Designing a minibinder for a terminase small subunit

The target comes from the terminase small subunit of Rhodovirinae: MDLYNASLGEEEPETIELTHEQYEEAKAHFADIIAKGEAARRLAENDDFKLLIMQGYFVDEPSRMAELLSSGRLNDKVADDCTESIKAVGKFRNYMKNIVEQSNMAQDELKGLEEARDLAIKEAAGE

The starting binder has 91 residues: SRREKLERILELIEELAARTDNEFIAFTLQFYFRPFRKFRRIPPRFRRHAIRRLRRFIERVQRSNLSPEDRRFGEKAREIIRLLDELLEEE

Predicted structure:
């Protein structure tokens, strides 16, 4: 049963593009995004992840590399490698932030999808 | 005209989806494309809801860290929001 075509009556609207299959596909996609966000939150609570990644890779390593760069003693090639390593840390940190942020957005989209479904069911019931 | 606004909205959805490498954003925009392609087939009482959902989603993307670092994405996002607001006033 389509979300927007739950009622058969005076105006017989065609299925409006949200078939049951399309609804289930979107729901599954948002659920997958949400599940990845929950996994990221579990990682943030893991002591090994806190020690090695949140503190070690995200904070301690870039701080050490920045200190090396500020020394002025690195040749150009080593300094470039060091700079690229700092940039790589930033990219990984952003990857993790984006997983959590899009999980929050997917939760809102899923809520909106369920609200549309509830409205279609209510209309079919004559309410 | 309303038809011209809807045609432009559809173009903008596709352009926004093409200007991001974020799979969630692209999927969600393509998900919204379908009901707007056949907007007249949306029951009248749900049209406001559909407009508001798409508007809200695009606005949230713009304010998020997920927003592409692409000036044209931002310009097109503002344009579609204006069109959606105009369409909402007509509904």
């Amino acid at each position: 049963m389509d979300l927007y075509n739950a009622s058969l009556g005076e105006e017989e609207p065609e299925t409006i593009e949200l078939t049951h299959e399309q609804y289930e596909e979107a729901k599954a996609h948002f659920a997958d995004i949400i599940a990845k966000g929950e996994a990221a939150r579990r990682l943030a609570e893991n002591d090994d992840f806190k020690l090695l990644i949140m503190q070690g890779y995200f904070v301690d390593e870039p701080s050490r590399m920045a200190e090396l760069l500020s020394s002025g003693r690195l040749n150009d090639k080593v300094a470039d490698d060091c700079t690229e390593s700092i940039k790589a840390v930033g990219k990984f940190r952003n990857y993790m932030k984006n997983i959590v942020e899009q999980s929050n957005m997917a939760q809102d989209e899923l809520k909106g999808l369920e609200e549309a479904r509830d409205l279609a069911i209510k209309e079919a019931a004559g309410e | 005209s309303r038809r011209e606004k809807l045609e432009r909205i559809l173009e903008l959805i596709e352009e926004l989806a093409a200007r991001t490498d974020n799979e969630f954003i692209a999927f969600t925009l393509q998900f919204y494309f379908r009901p707007f392609r056949k907007f007249r087939r949306i029951p009248p009482r749900f049209r406001r809801h559909a407009i508001r959902r798409l508007r809200r989603f695009i606005e949230r993307v713009q304010r998020s860290n997920l927003s592409p670092e692409d000036r044209r994405f931002g310009e097109k996002a503002r344009e579609i929001i204006r069109l959606l607001d105009e369409l909402l006033e007509e509904e």

The site is largely helical, formed mainly by target residues 14 to 33 and 98 to 123, where hydrophobic side chains lie among glutamates. The binder meets it with its second and third helices and nearby loops. All structures and binding outcomes here are computed, not measured. Each trial alters the working design, meaning the best so far, and is compared with it.

Suppose we claim that F31Y impairs recognition of the target. True? No, predicted recognition stays steady. On helix 2, either ring rests against target L18, A26 and L113, so the added hydroxyl seems tolerated but unused. We keep F31.

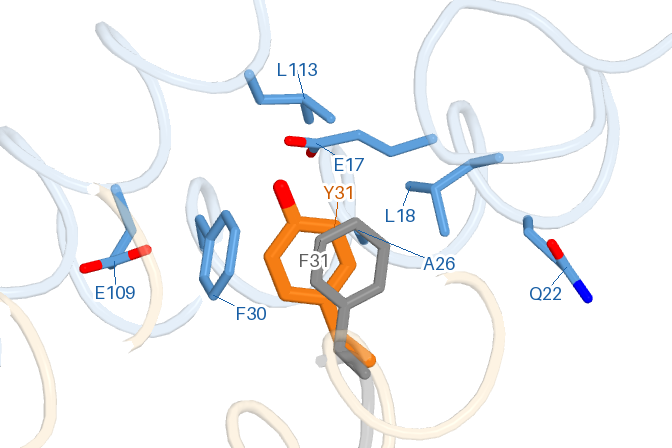
F31Y near target L18, A26 and L113, with the old side chain gray, the new one orange and target residues blue. Here and below, any dashes link polar atoms that lie close in one sampled model; the discussion ignores those that don't recur across predictions.

Is the R53M variant a weaker or stronger partner? Neither, the prediction suggests. On helix 3, methionine keeps arginine's contact with target G112 but loses its salt bridge and hydrogen bond to target E109. New packing elsewhere, against target M105, A116 and A120, may compensate. R53 stays.

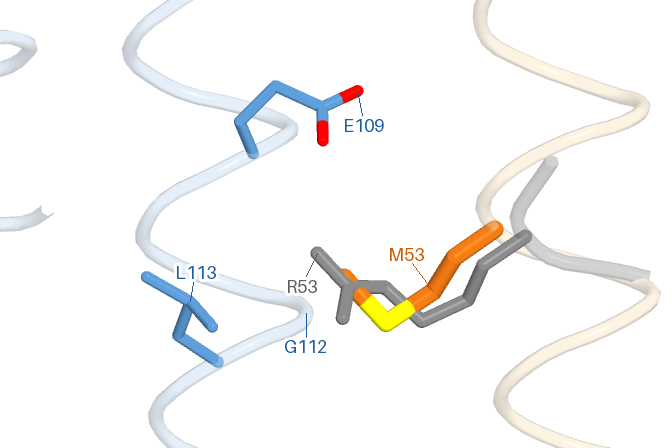
R53M beside target E109, G112 and L113.

What affinity change is expected for F24I? A large decrease. Binder F24, on helix 2, nestles among target F30, I33, Q102, M105 and A106. Isoleucine reaches the same residues, but the binder shifts and its N22 loses a hydrogen bond to target Q102. A branched side chain probably fills this pocket less well than a flat ring.

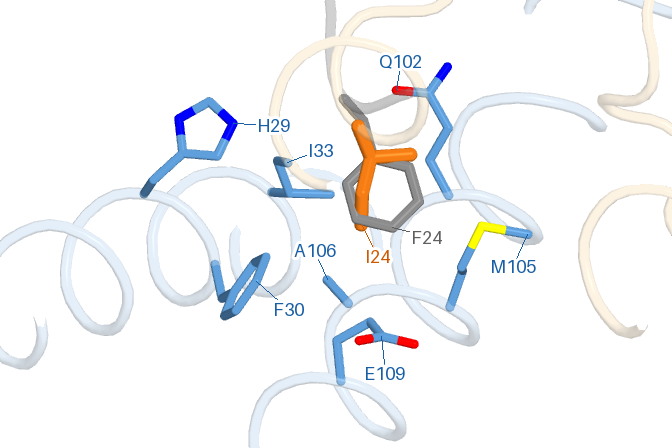
F24I among target F30, I33, Q102, M105 and A106.

Would Y32F/P35K/K38Y impair recognition? No, modelled recognition is about the same. Without its hydroxyl, binder residue 32 loses a hydrogen bond to target E109 and only grazes it. The other two helix 2 positions have no lasting contact before or after. None of the three is kept.

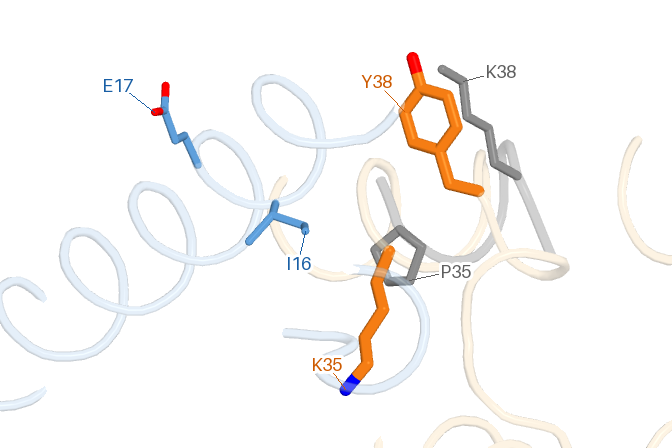
K38Y and P35K near target I16 and E17.

Does F24L/F31W/V61T make a weaker or stronger partner? Weaker, by prediction. Leucine retains the pocket contacts, tryptophan trades target L18 for Q22 and Y23, and binder residue 61 still only brushes target M105. The binder shifts, perhaps to accommodate the new shapes, but we cannot single out one cause.

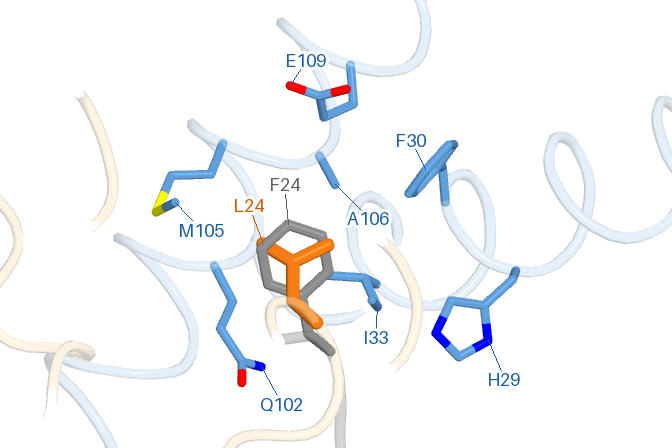
F24L among target F30, I33, M105 and A106.

How is affinity expected to change with R41A/R53L/V61H? It falls sharply. Alanine gives up a salt bridge to target E14, and leucine gives up another to target E109, lying against target L113 and A116 instead. Histidine remains marginal, and the binder adopts a different pose. Losing two positive charges at once may be costly against this acidic surface.

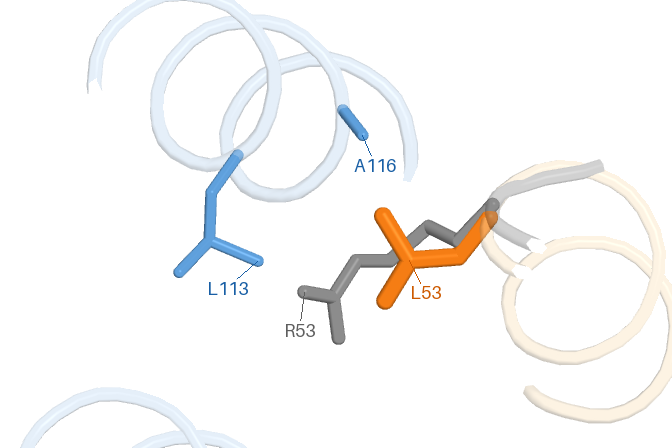
R53L near target L113 and A116, with the old binder laid onto the new pose.

Is it true that R41Q would impair recognition? No, computed recognition holds level. Glutamine on helix 2 loses the salt bridge to target E14 and the packing against target I16, so these seem dispensable here. The starting sequence remains the working design.

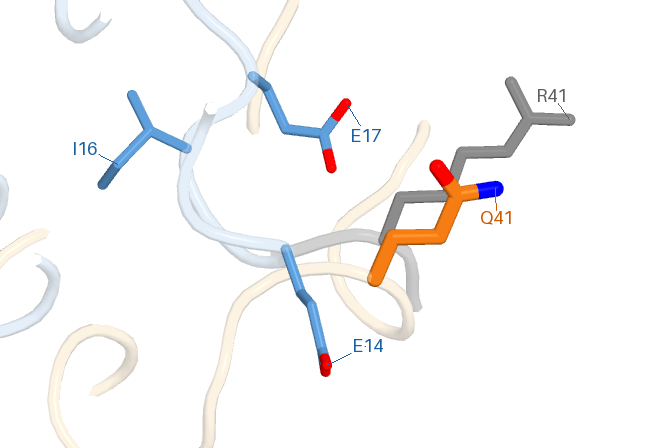
R41Q beside target E14, I16 and E17.

Is E23L/K38E/R53K weaker or stronger? Far weaker, as modelled. All three new side chains merely skim the target, and lysine fails to reproduce arginine's bonds to target E109. The binder shifts, and its R45 loses a salt bridge to target E123. The new glutamate may be repelled by the acidic target, though its effect is not isolated.

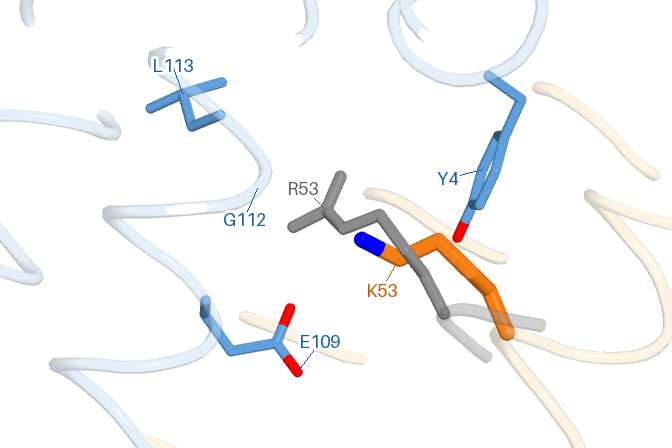
R53K near target E109, G112 and L113.

What should we expect of affinity with R34N? A predicted increase. Arginine on helix 2 leans on target Q22, which asparagine hardly reaches. Elsewhere, binder K38 gains a hydrogen bond to the backbone of target E17, and binder F46 and H49 meet target A120 and A116, although binder R53 loses a hydrogen bond. The shorter side chain may let the helices settle better. R34N enters the working design.

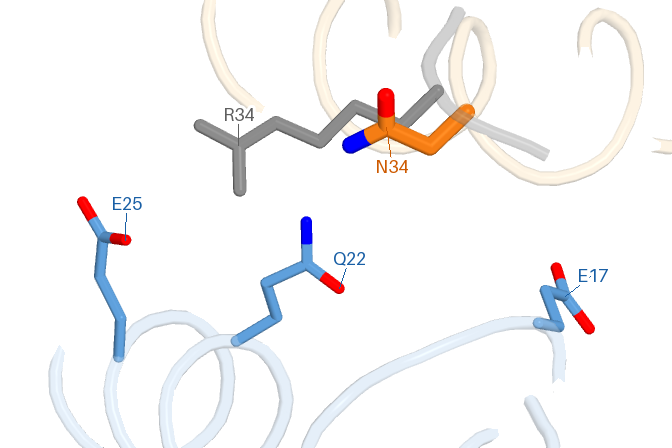
R34N beside target E17, Q22 and E25.

Say that F57N impairs recognition. True? Yes, predicted recognition suffers greatly. The phenylalanine on helix 3 lies across target M105 and E109, and with asparagine the binder cannot be placed reliably. A small polar group presumably cannot replace that broad nonpolar surface.

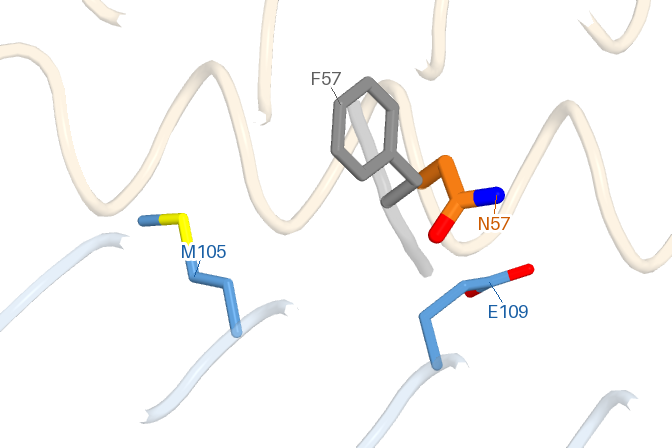
F57N with target M105 and E109.

Is F24W/T28S/P43S a weaker or stronger partner? Much weaker, the calculation suggests. Tryptophan adds target H29 to its contacts, serine 28 loses threonine's packing against target E109, and serine 43, in a loop, gains a hydrogen bond to target E123. Meanwhile binder F27 parts from target A26 and F30, and binder F31 from target L113. The larger ring may wedge its neighbors away, but the serines could also contribute.

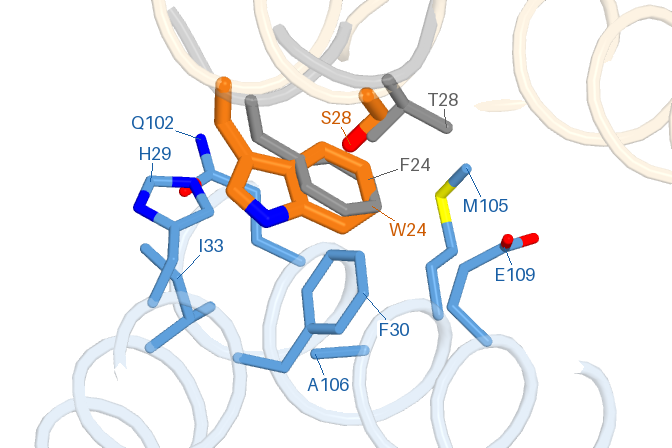
F24W and T28S near target H29, F30, M105 and E109.

What is the expected affinity change for N65S? None to speak of. In the working design this loop asparagine makes only glancing contact, whereas serine rests on target K97 and hydrogen bonds to target N98 and E101. The contacts do not explain the lack of gain. N65 stays.

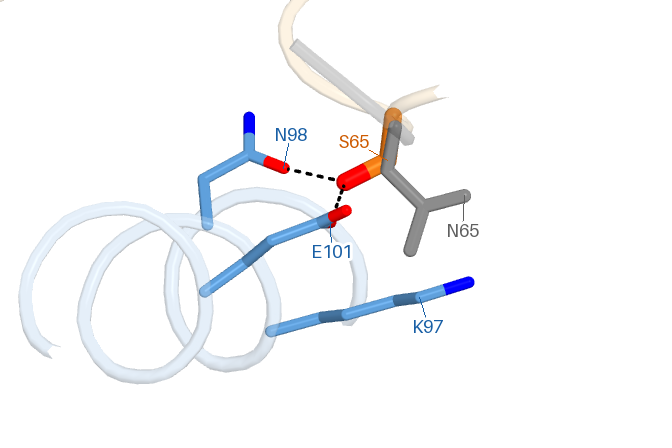
N65S beside target K97, N98 and E101.

Would recognition suffer with R45S? No, it is predicted to stay much the same. On helix 3, serine loses contact with target L119 and replaces the salt bridge to target E123 with a hydrogen bond, which may suffice. We retain R45.

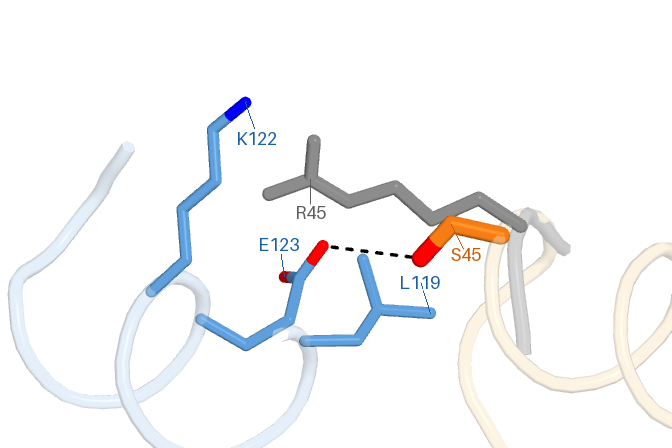
R45S near target L119, K122 and E123.

Does F24D weaken or strengthen the partnership? It is predicted to weaken it severely, and no dependable binding arrangement emerges. Aspartate removes the ring from between target F30, I33 and M105, and burying a charge in that oily pocket is probably costly.

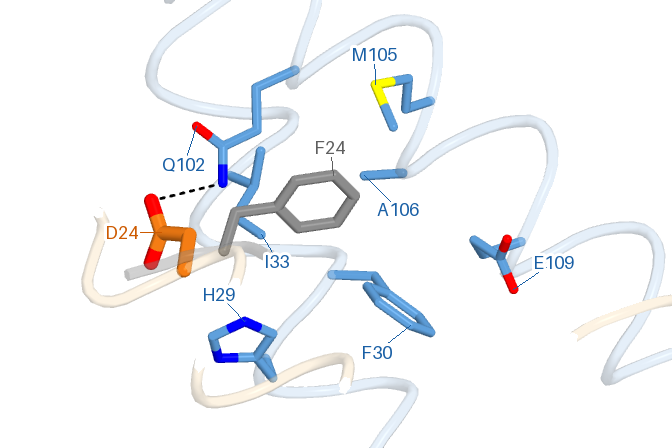
F24D with target F30, I33, M105 and A106.

Which way is affinity expected to move with F46L? Upward. On helix 3, leucine keeps the ring's contacts with target L119 and A120 and exchanges target E123 for A116, so it may fit this nonpolar patch more closely. Binder P43, R45 and H49 also gain contacts, while binder R53 loses its salt bridge to target E109. F46L joins R34N in the working design.

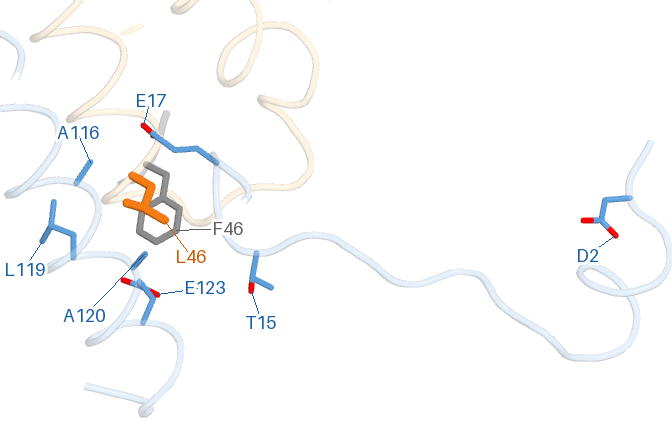
F46L beside target A116, L119, A120 and E123.

Is it true that F31L/P35I/R60A would impair recognition? No, predicted recognition improves, and all three are kept. Leucine holds on to target L18 and A26, trading target Q22 and L113 for F30. Isoleucine adds target L18 to proline's contact with target E17, and removing proline may steady helix 2. Alanine still meets target M105 but loses a salt bridge to target D108. Better hydrophobic fit is plausible, though no single substitution can take the credit.

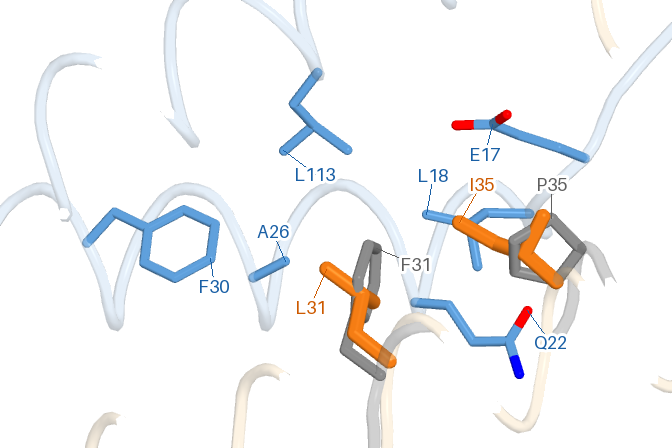
F31L and P35I near target E17, L18, A26 and F30.

The best design overall, R34N/F46L/F31L/P35I/R60A, is predicted to bind far better than the start: SRREKLERILELIEELAARTDNEFIAFTLQLYFNIFRKFRRIPPRLRRHAIRRLRRFIEAVQRSNLSPEDRRFGEKAREIIRLLDELLEEE

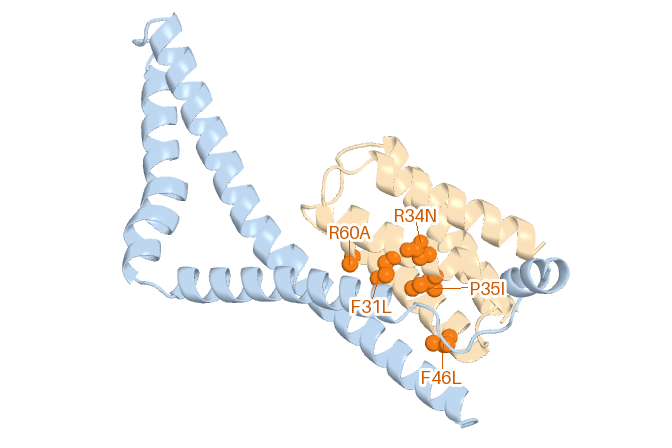
The final complex, with the target pale blue, the binder pale orange and side chains that differ from the start as orange spheres.

So what does this target want? The predictions favor phenylalanine at binder position 24, in the pocket around target F30, I33 and M105, and at position 57, across target M105 and E109. They also favor leucine at 46 and asparagine over arginine at 34. Binder L31, I35 and A60 are favored as a set, while binder F27 packs broadly but is untested.

Around this hydrophobic core, single salt bridges from binder positions 41, 45 and 53 appear expendable, and extra hydrogen bonds at 65 bring no predicted gain. The predictions argue against replacing F24, making position 57 small and polar, or, more tentatively, combining substitutions that markedly reduce the positive charge facing this acidic target.